# Designing a minibinder against YxjI

The starting design is a 66-residue helical minibinder that lays its second and fourth helices across strands and loops of the YxjI protein from Ligilactobacillus. All structures and binding outcomes here are computed, and none has been tested by experiment.

Target sequence, possibly a single domain: MKMRSLYINYETLRRNDSALIVRNCNHQVQYLVNGQWGNQLGKITVNSLYGDELLAINQLTAGKIQRFEITCDHHQISTFRRILNNYDHPLYLKKMHWLIWGNQRQLKYRAFELYRPVMKTQITTTVPKLLEIKVNHQADESIVCGIIALLNYWALLDEQLLNPDLTKLFQQHNQNELA

Starting binder: MSSAEVLEEYRENPDGDLDDLIEAIAEELWDNPESTLADEAVRSYPKDGDIAREYVRVAREFLREA

Helix 2 of the binder presents acidic side chains to target Arg81 and Lys94 and rests on Tyr92 and the loop around Pro90. Helix 4 covers target Leu99, Trp101, Phe112, Leu114 and Tyr115. Mutations are always in the binder, and each mutant is made from the best design so far.

## 1. D20H/Y55F/A59G

Asp20 in helix 2 forms a salt bridge with target Lys94. In helix 4, Tyr55 lies against target Leu99 and Leu114 and hydrogen-bonds to the backbone of His97 and Leu114, while Ala59 touches Trp101. Predicted affinity for the target worsens, and no reliable complex emerges. The lost charge, the lost hydroxyl or a helix-loosening glycine could each be responsible.

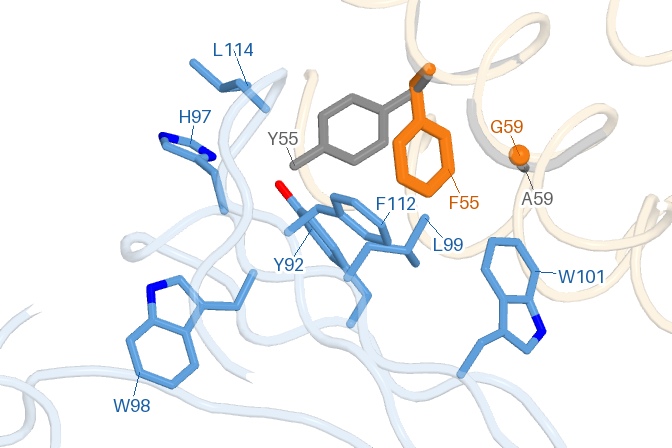
Y55F/A59G on the earlier pose near target His97, Leu99, Trp101 and Leu114, with old side chains gray, new ones orange and target residues blue. Only one of the repeated predictions is pictured each time, with dashes for its possible hydrogen bonds; only those that persist from model to model count as bonds in the text.

## 2. D19F/D31G

Asp19 in helix 2 hydrogen-bonds to target Tyr92, His97 and the Lys95 backbone, and nestles against Tyr92 and Lys94. Asp31 only grazes target Asn86. Should both mutations be made, recognition is expected to deteriorate. The binder's placement becomes uncertain, perhaps because phenylalanine cannot accept hydrogen bonds, though the glycine may contribute.

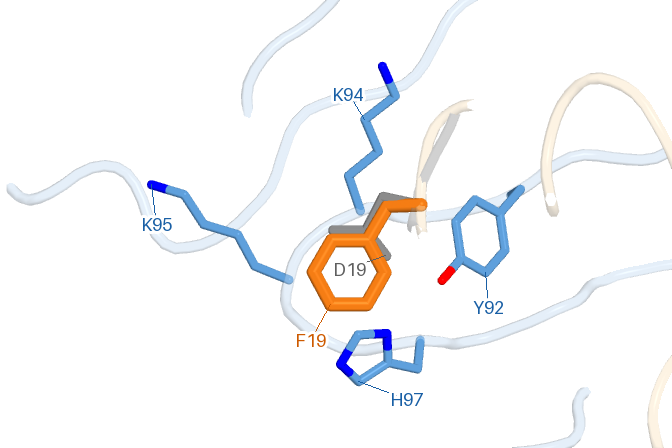
D19F on the earlier pose, beside target Tyr92, Lys94, Lys95 and His97.

## 3. W30Y/Y55F

Trp30 in helix 2 rests on target Asp88, His89 and Pro90, and Tyr55 again gives up its hydroxyl. The pair probably makes little difference to predicted binding, and the starting design stays. Tyr30 keeps Asp88 and Pro90, while Phe55 keeps Leu99 and Leu114 without the hydrogen bonds. This suggests that the ring at 55 matters more than its hydroxyl.

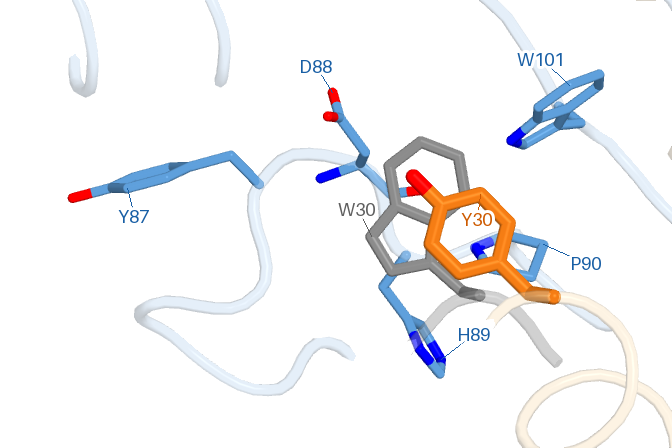
W30Y beside target Asp88, His89, Pro90 and Trp101.

## 4. A26Y/F62D/E65Y

Ala26 in helix 2 touches target Pro90. In helix 4, Phe62 covers target Trp101, Gly102, Arg110 and Phe112, and Glu65 pairs with Arg110. For modelled binding, the combination is harmful, leaving no dependable pose. Placing a carboxylate on an aromatic patch is a plausible cause, as are crowding at 26 and the lost salt bridge.

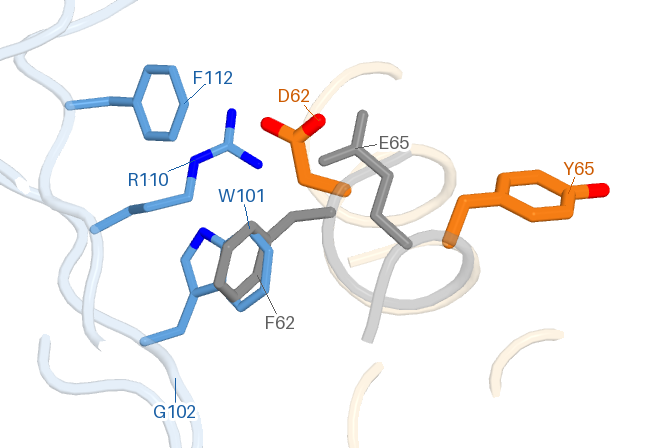
F62D/E65Y near target Trp101, Gly102, Arg110 and Phe112.

## 5. D19Q/D20E

Both aspartates face the target segment around Lys94, Asp19 making hydrogen bonds and Asp20 a salt bridge. Lengthening them seems to hurt predicted binding. The complex cannot be modelled with confidence, so polarity alone may not suffice here.

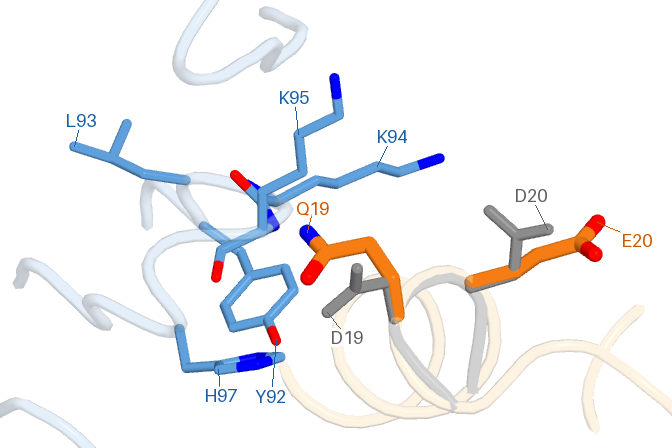
D19Q/D20E on the earlier pose, near target Tyr92, Lys94, Lys95 and His97.

## 6. D19N

This mutant alters only Asp19, the partner of target Tyr92, Lys95 and His97. Compared with the best design so far, it is predicted to reduce affinity, and its position on the target is unresolved. Asparagine is nearly the same size but is neutral and replaces an acceptor oxygen with a donor group. The site therefore appears to want the carboxylate itself.

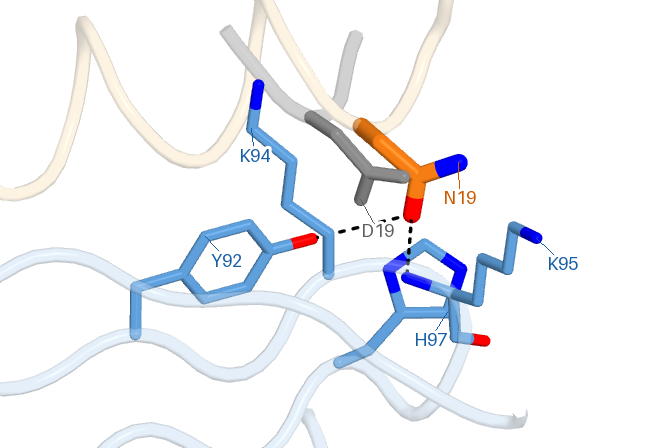
D19N beside target Tyr92, Lys94, Lys95 and His97.

## 7. I22L/E23V/E65I

In helix 2, Ile22 and Glu23 both lean on target Tyr92, and Glu23 bridges Arg81 and Lys94. Glu65 pairs with target Arg110. Predicted affinity drops, with no convincing pose. Removing acids that face basic residues is the likeliest explanation, although no mutation is isolated.

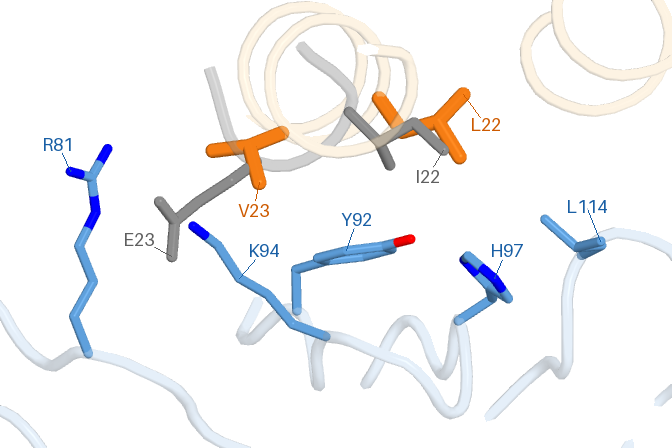
I22L/E23V near target Arg81, Tyr92, Lys94 and His97.

## 8. I22L/W30Y/I51L

Ile22 touches target Tyr92, Trp30 lies on the Pro90 loop, and Ile51 in helix 4 scarcely reaches Leu114 and Tyr115. With these mutations, recognition is expected to improve greatly, and all three are carried forward.

Leu22 adds target His97, Tyr30 reaches Trp101 while holding the loop, and Leu51 settles against Leu114 and Tyr115. Binder Ala26 and Phe62 gain Leu99, and Val58 gains Tyr115, although Tyr55 loses its bond to the His97 backbone and Glu23 its packing on Arg81. A closer nonpolar fit along both helices probably explains the gain, which belongs to the set as a whole.

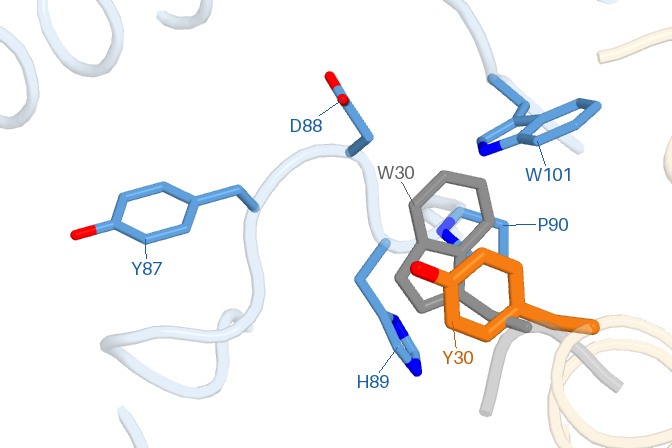
W30Y among target Tyr87, Asp88, His89, Pro90 and Trp101.

## 9. D19M/E27G

Asp19 retains its hydrogen bonds, and Glu27 in helix 2 pairs with target Arg81. Replacing both probably impairs binding severely, the prediction giving no settled pose. Methionine cannot reproduce the carboxylate's bonds, and glycine removes a charge while likely weakening the helix.

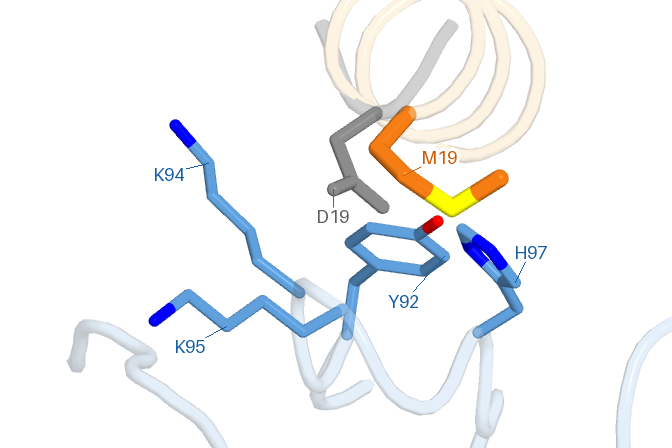
D19M on the earlier pose, near target Tyr92, Lys94, Lys95 and His97.

## 10. E23D/E54L

Glu23 spans target Arg81 and Lys94, while Glu54 in helix 4 lies against Tyr115. For predicted binding, this pair is very harmful, and the docking becomes unreliable. Aspartate keeps the charge but may be too short to serve both partners, though Leu54 could share the blame.

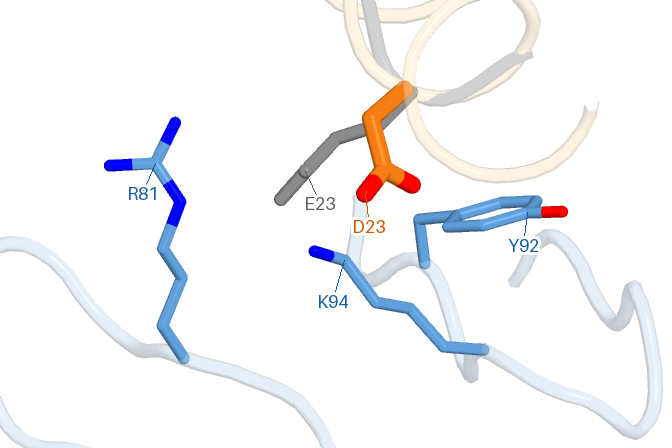
E23D on the earlier pose, beside target Arg81, Tyr92 and Lys94.

## 11. F62L

Phe62 now sits against target Leu99, Trp101, Arg110 and Phe112. The mutation seems to help modelled binding and is kept. Leu62 touches the same residues, and binder Tyr30 gains a hydrogen bond to the target Asp88 backbone. The smaller hydrophobic side chain may let the helices seat better, but the contacts alone do not establish why.

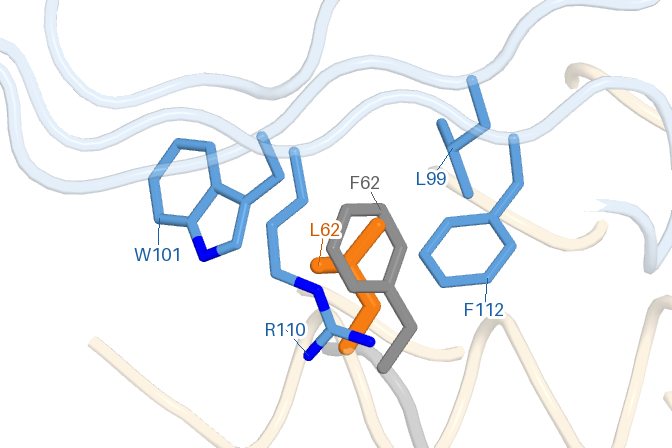
F62L against target Leu99, Trp101, Arg110 and Phe112.

## 12. E54K/L62K

Glu54 touches target Tyr115, and Leu62 occupies the patch around Trp101. Relative to the best design so far, the two lysines are predicted to reduce affinity sharply. Lys54 still touches Tyr115, but Lys62 loses Leu99 and Arg110. Binder residues 22, 30 and 51 also shed contacts, although Leu63 picks up Leu99. A positive charge on a hydrophobic patch beside an arginine is the probable liability, though it is not tested alone.

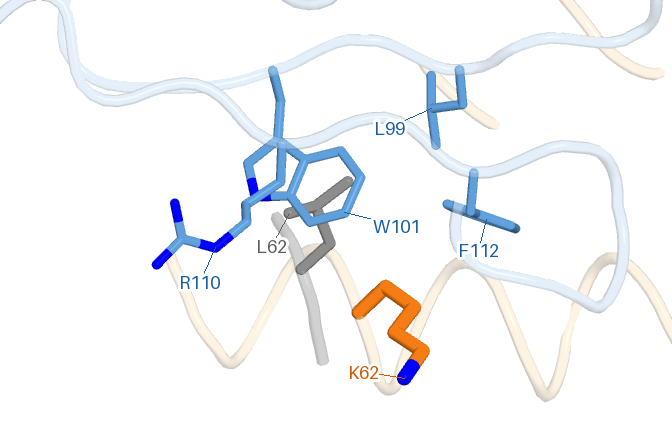
L62K near target Leu99, Trp101, Arg110 and Phe112.

## 13. D19I

Asp19 still links target Tyr92, His97 and the Lys95 backbone. With isoleucine there, computed affinity worsens greatly, and no trustworthy pose remains. A branched hydrocarbon presumably leaves these polar groups without a partner, a loss the improved packing elsewhere cannot offset.

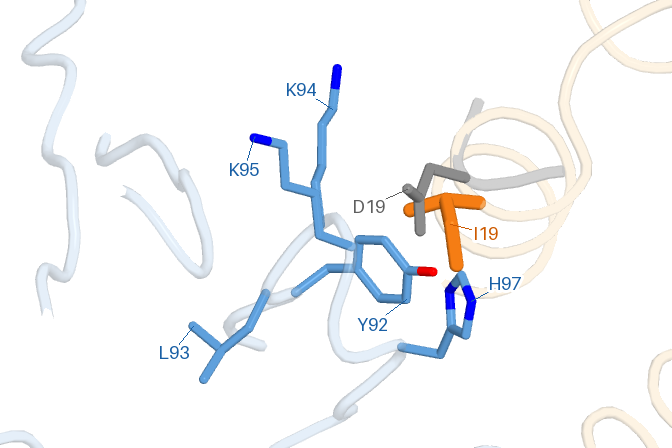
D19I on the earlier pose, near target Tyr92, Lys94, Lys95 and His97.

## 14. D19M/E27L

Asp19 holds its usual partners, while Glu27 in this design touches and hydrogen-bonds to target His89. Should both become nonpolar, recognition is expected to deteriorate markedly. The pose is again uncertain. Since leucine favors helices yet does not rescue Met19, lost polar contacts are the likelier cause.

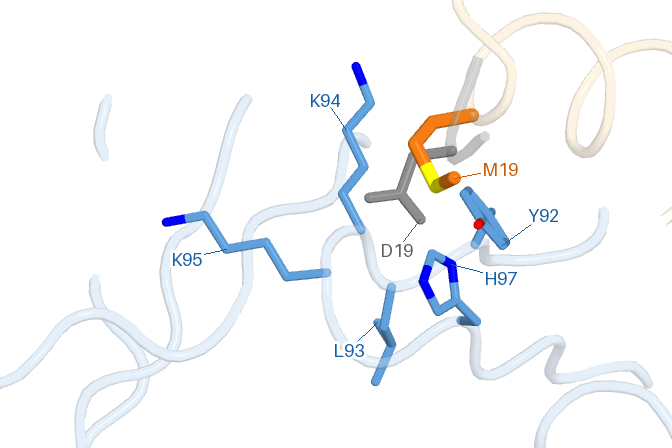
D19M beside target Tyr92, Lys94, Lys95 and His97.

## 15. D19E/Y55T/L63I

Here the mutations replace the hydrogen-bonding Asp19, Tyr55 over target Leu99 and Leu114, and Leu63 of helix 4, which touches Pro90 and Trp101. The set probably impairs binding greatly, with no credible complex predicted. Glutamate may overshoot the site, threonine covers less surface than a ring, and both threonine and isoleucine suit helices less well than leucine does.

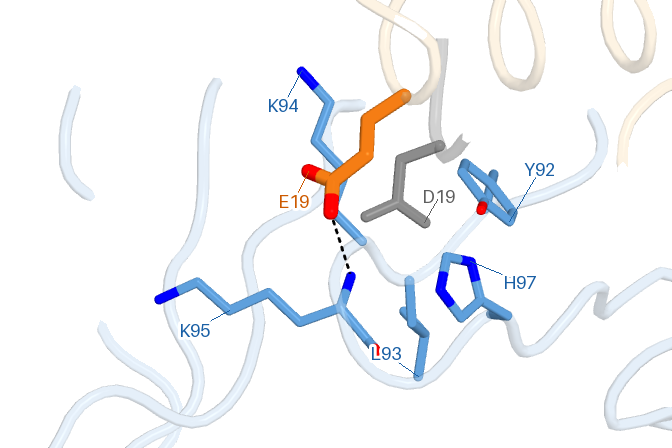
D19E near target Tyr92, Lys94, Lys95 and His97.

## 16. L51E/L63A

Leu51 now touches target Tyr115, and Leu63 lies against Pro90 and Trp101. For predicted binding, the pair is beneficial, and both mutations are retained.

Glu51 lies along target Leu114 and Tyr115 and forms a salt bridge with Arg116. Ala63 keeps only Trp101, while binder Ala26 moves from Leu99 to Pro90. Tyr30 gains Asn86 and shifts its backbone hydrogen bond from Asp88 to Tyr87, and Leu22 loses His97. The new charge pair, the room freed at 63, or both may account for the gain.

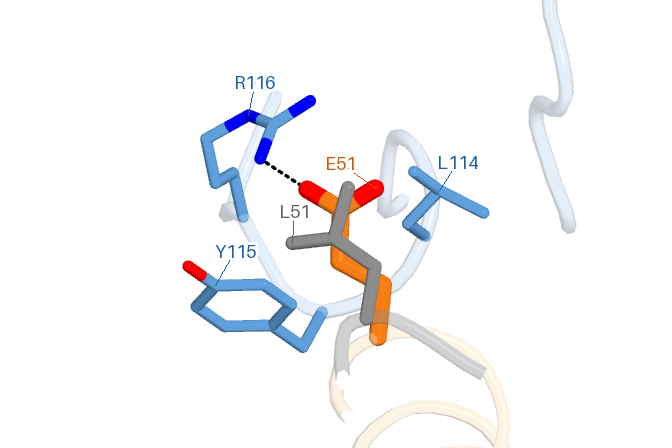
L51E beside target Leu114, Tyr115 and Arg116.

## 17. D19S/D20Q/E27Y

Asp19 makes its hydrogen bonds, Asp20 pairs with target Lys94, and Glu27 pairs with Arg81. Replacing all three seems to hurt computed binding. Ser19 keeps Lys94 and the Lys95 backbone but loses Tyr92 and His97, and Gln20 finds no lasting partner. Tyr27 lies on target Ile83 and Pro90, and binder Leu18 and Tyr55 reach His97 and Tyr92 respectively. The added packing apparently cannot repay the lost polar interactions.

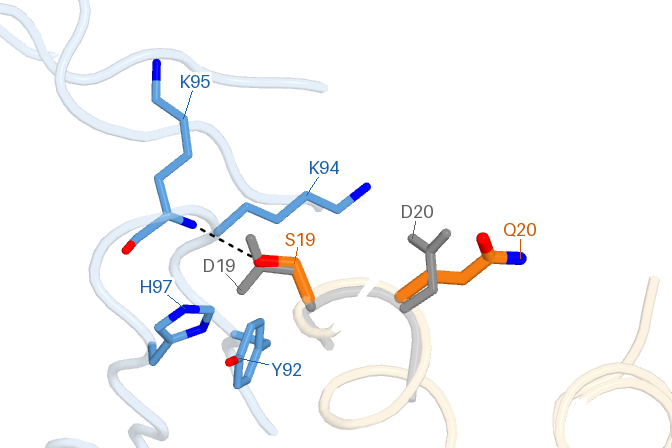
D19S/D20Q near target Tyr92, Lys94, Lys95 and His97.

## 18. E23W

Glu23 rests on target Tyr92 and bridges Arg81 and Lys94. Compared with the best design so far, tryptophan is predicted to reduce affinity. Trp23 lies against Arg81 and Tyr92 but cannot form salt bridges, and binder Glu27 also trades Arg81 for His89. Smaller packing changes go both ways. Aromatic contact thus appears a poor substitute for charge pairing here.

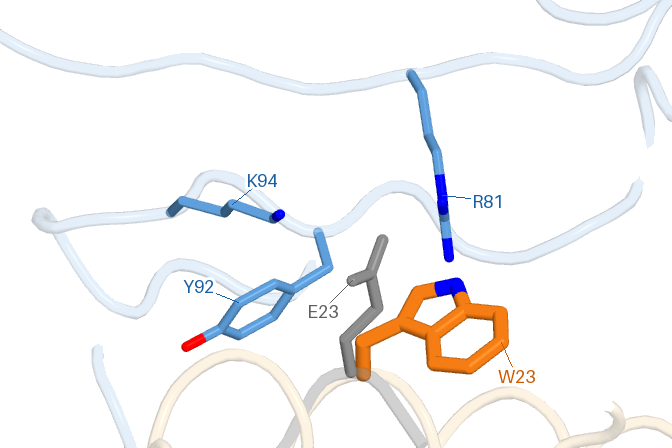
E23W beside target Arg81, Tyr92 and Lys94.

## What the target wants

The best design overall is mutant 16, which carries I22L/W30Y/I51E/F62L/L63A relative to the start. It has a confidently modelled interface and is predicted to bind far better than the starting design.

Final binder: MSSAEVLEEYRENPDGDLDDLLEAIAEELYDNPESTLADEAVRSYPKDGDEAREYVRVARELAREA

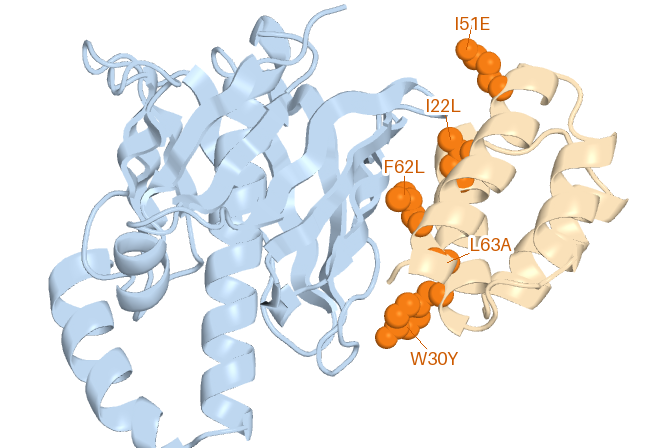
The final complex, with the target pale blue, the binder pale orange and side chains that differ from the start as orange spheres.

On helix 2, the predictions favor aspartate at 19, facing target Tyr92, Lys95 and His97. Every mutant replacing it fares worse, even with asparagine as the only change. They also favor glutamate at 23 between target Arg81 and Lys94, flanked by Asp20 and Glu27, although those neighbors are never tested alone.

The nonpolar surface appears to prefer a close fit over bulk. The best model has Leu22 on target Tyr92, small alanines at 26 and 63, Tyr30 between the Pro90 loop and Trp101, and an aromatic ring at 55 over Leu99 and Leu114. At 62, leucine is favored over phenylalanine. Along helix 4, Glu51 meets target Arg116, while Glu61 and Glu65 meet Arg110.

The predictions argue against replacing Asp19 or trading the helix 2 acids for hydrophobic residues. With less certainty, since these mutations come in combinations, they also discourage shortening Glu23, charging position 62 and introducing glycine into the binding helices.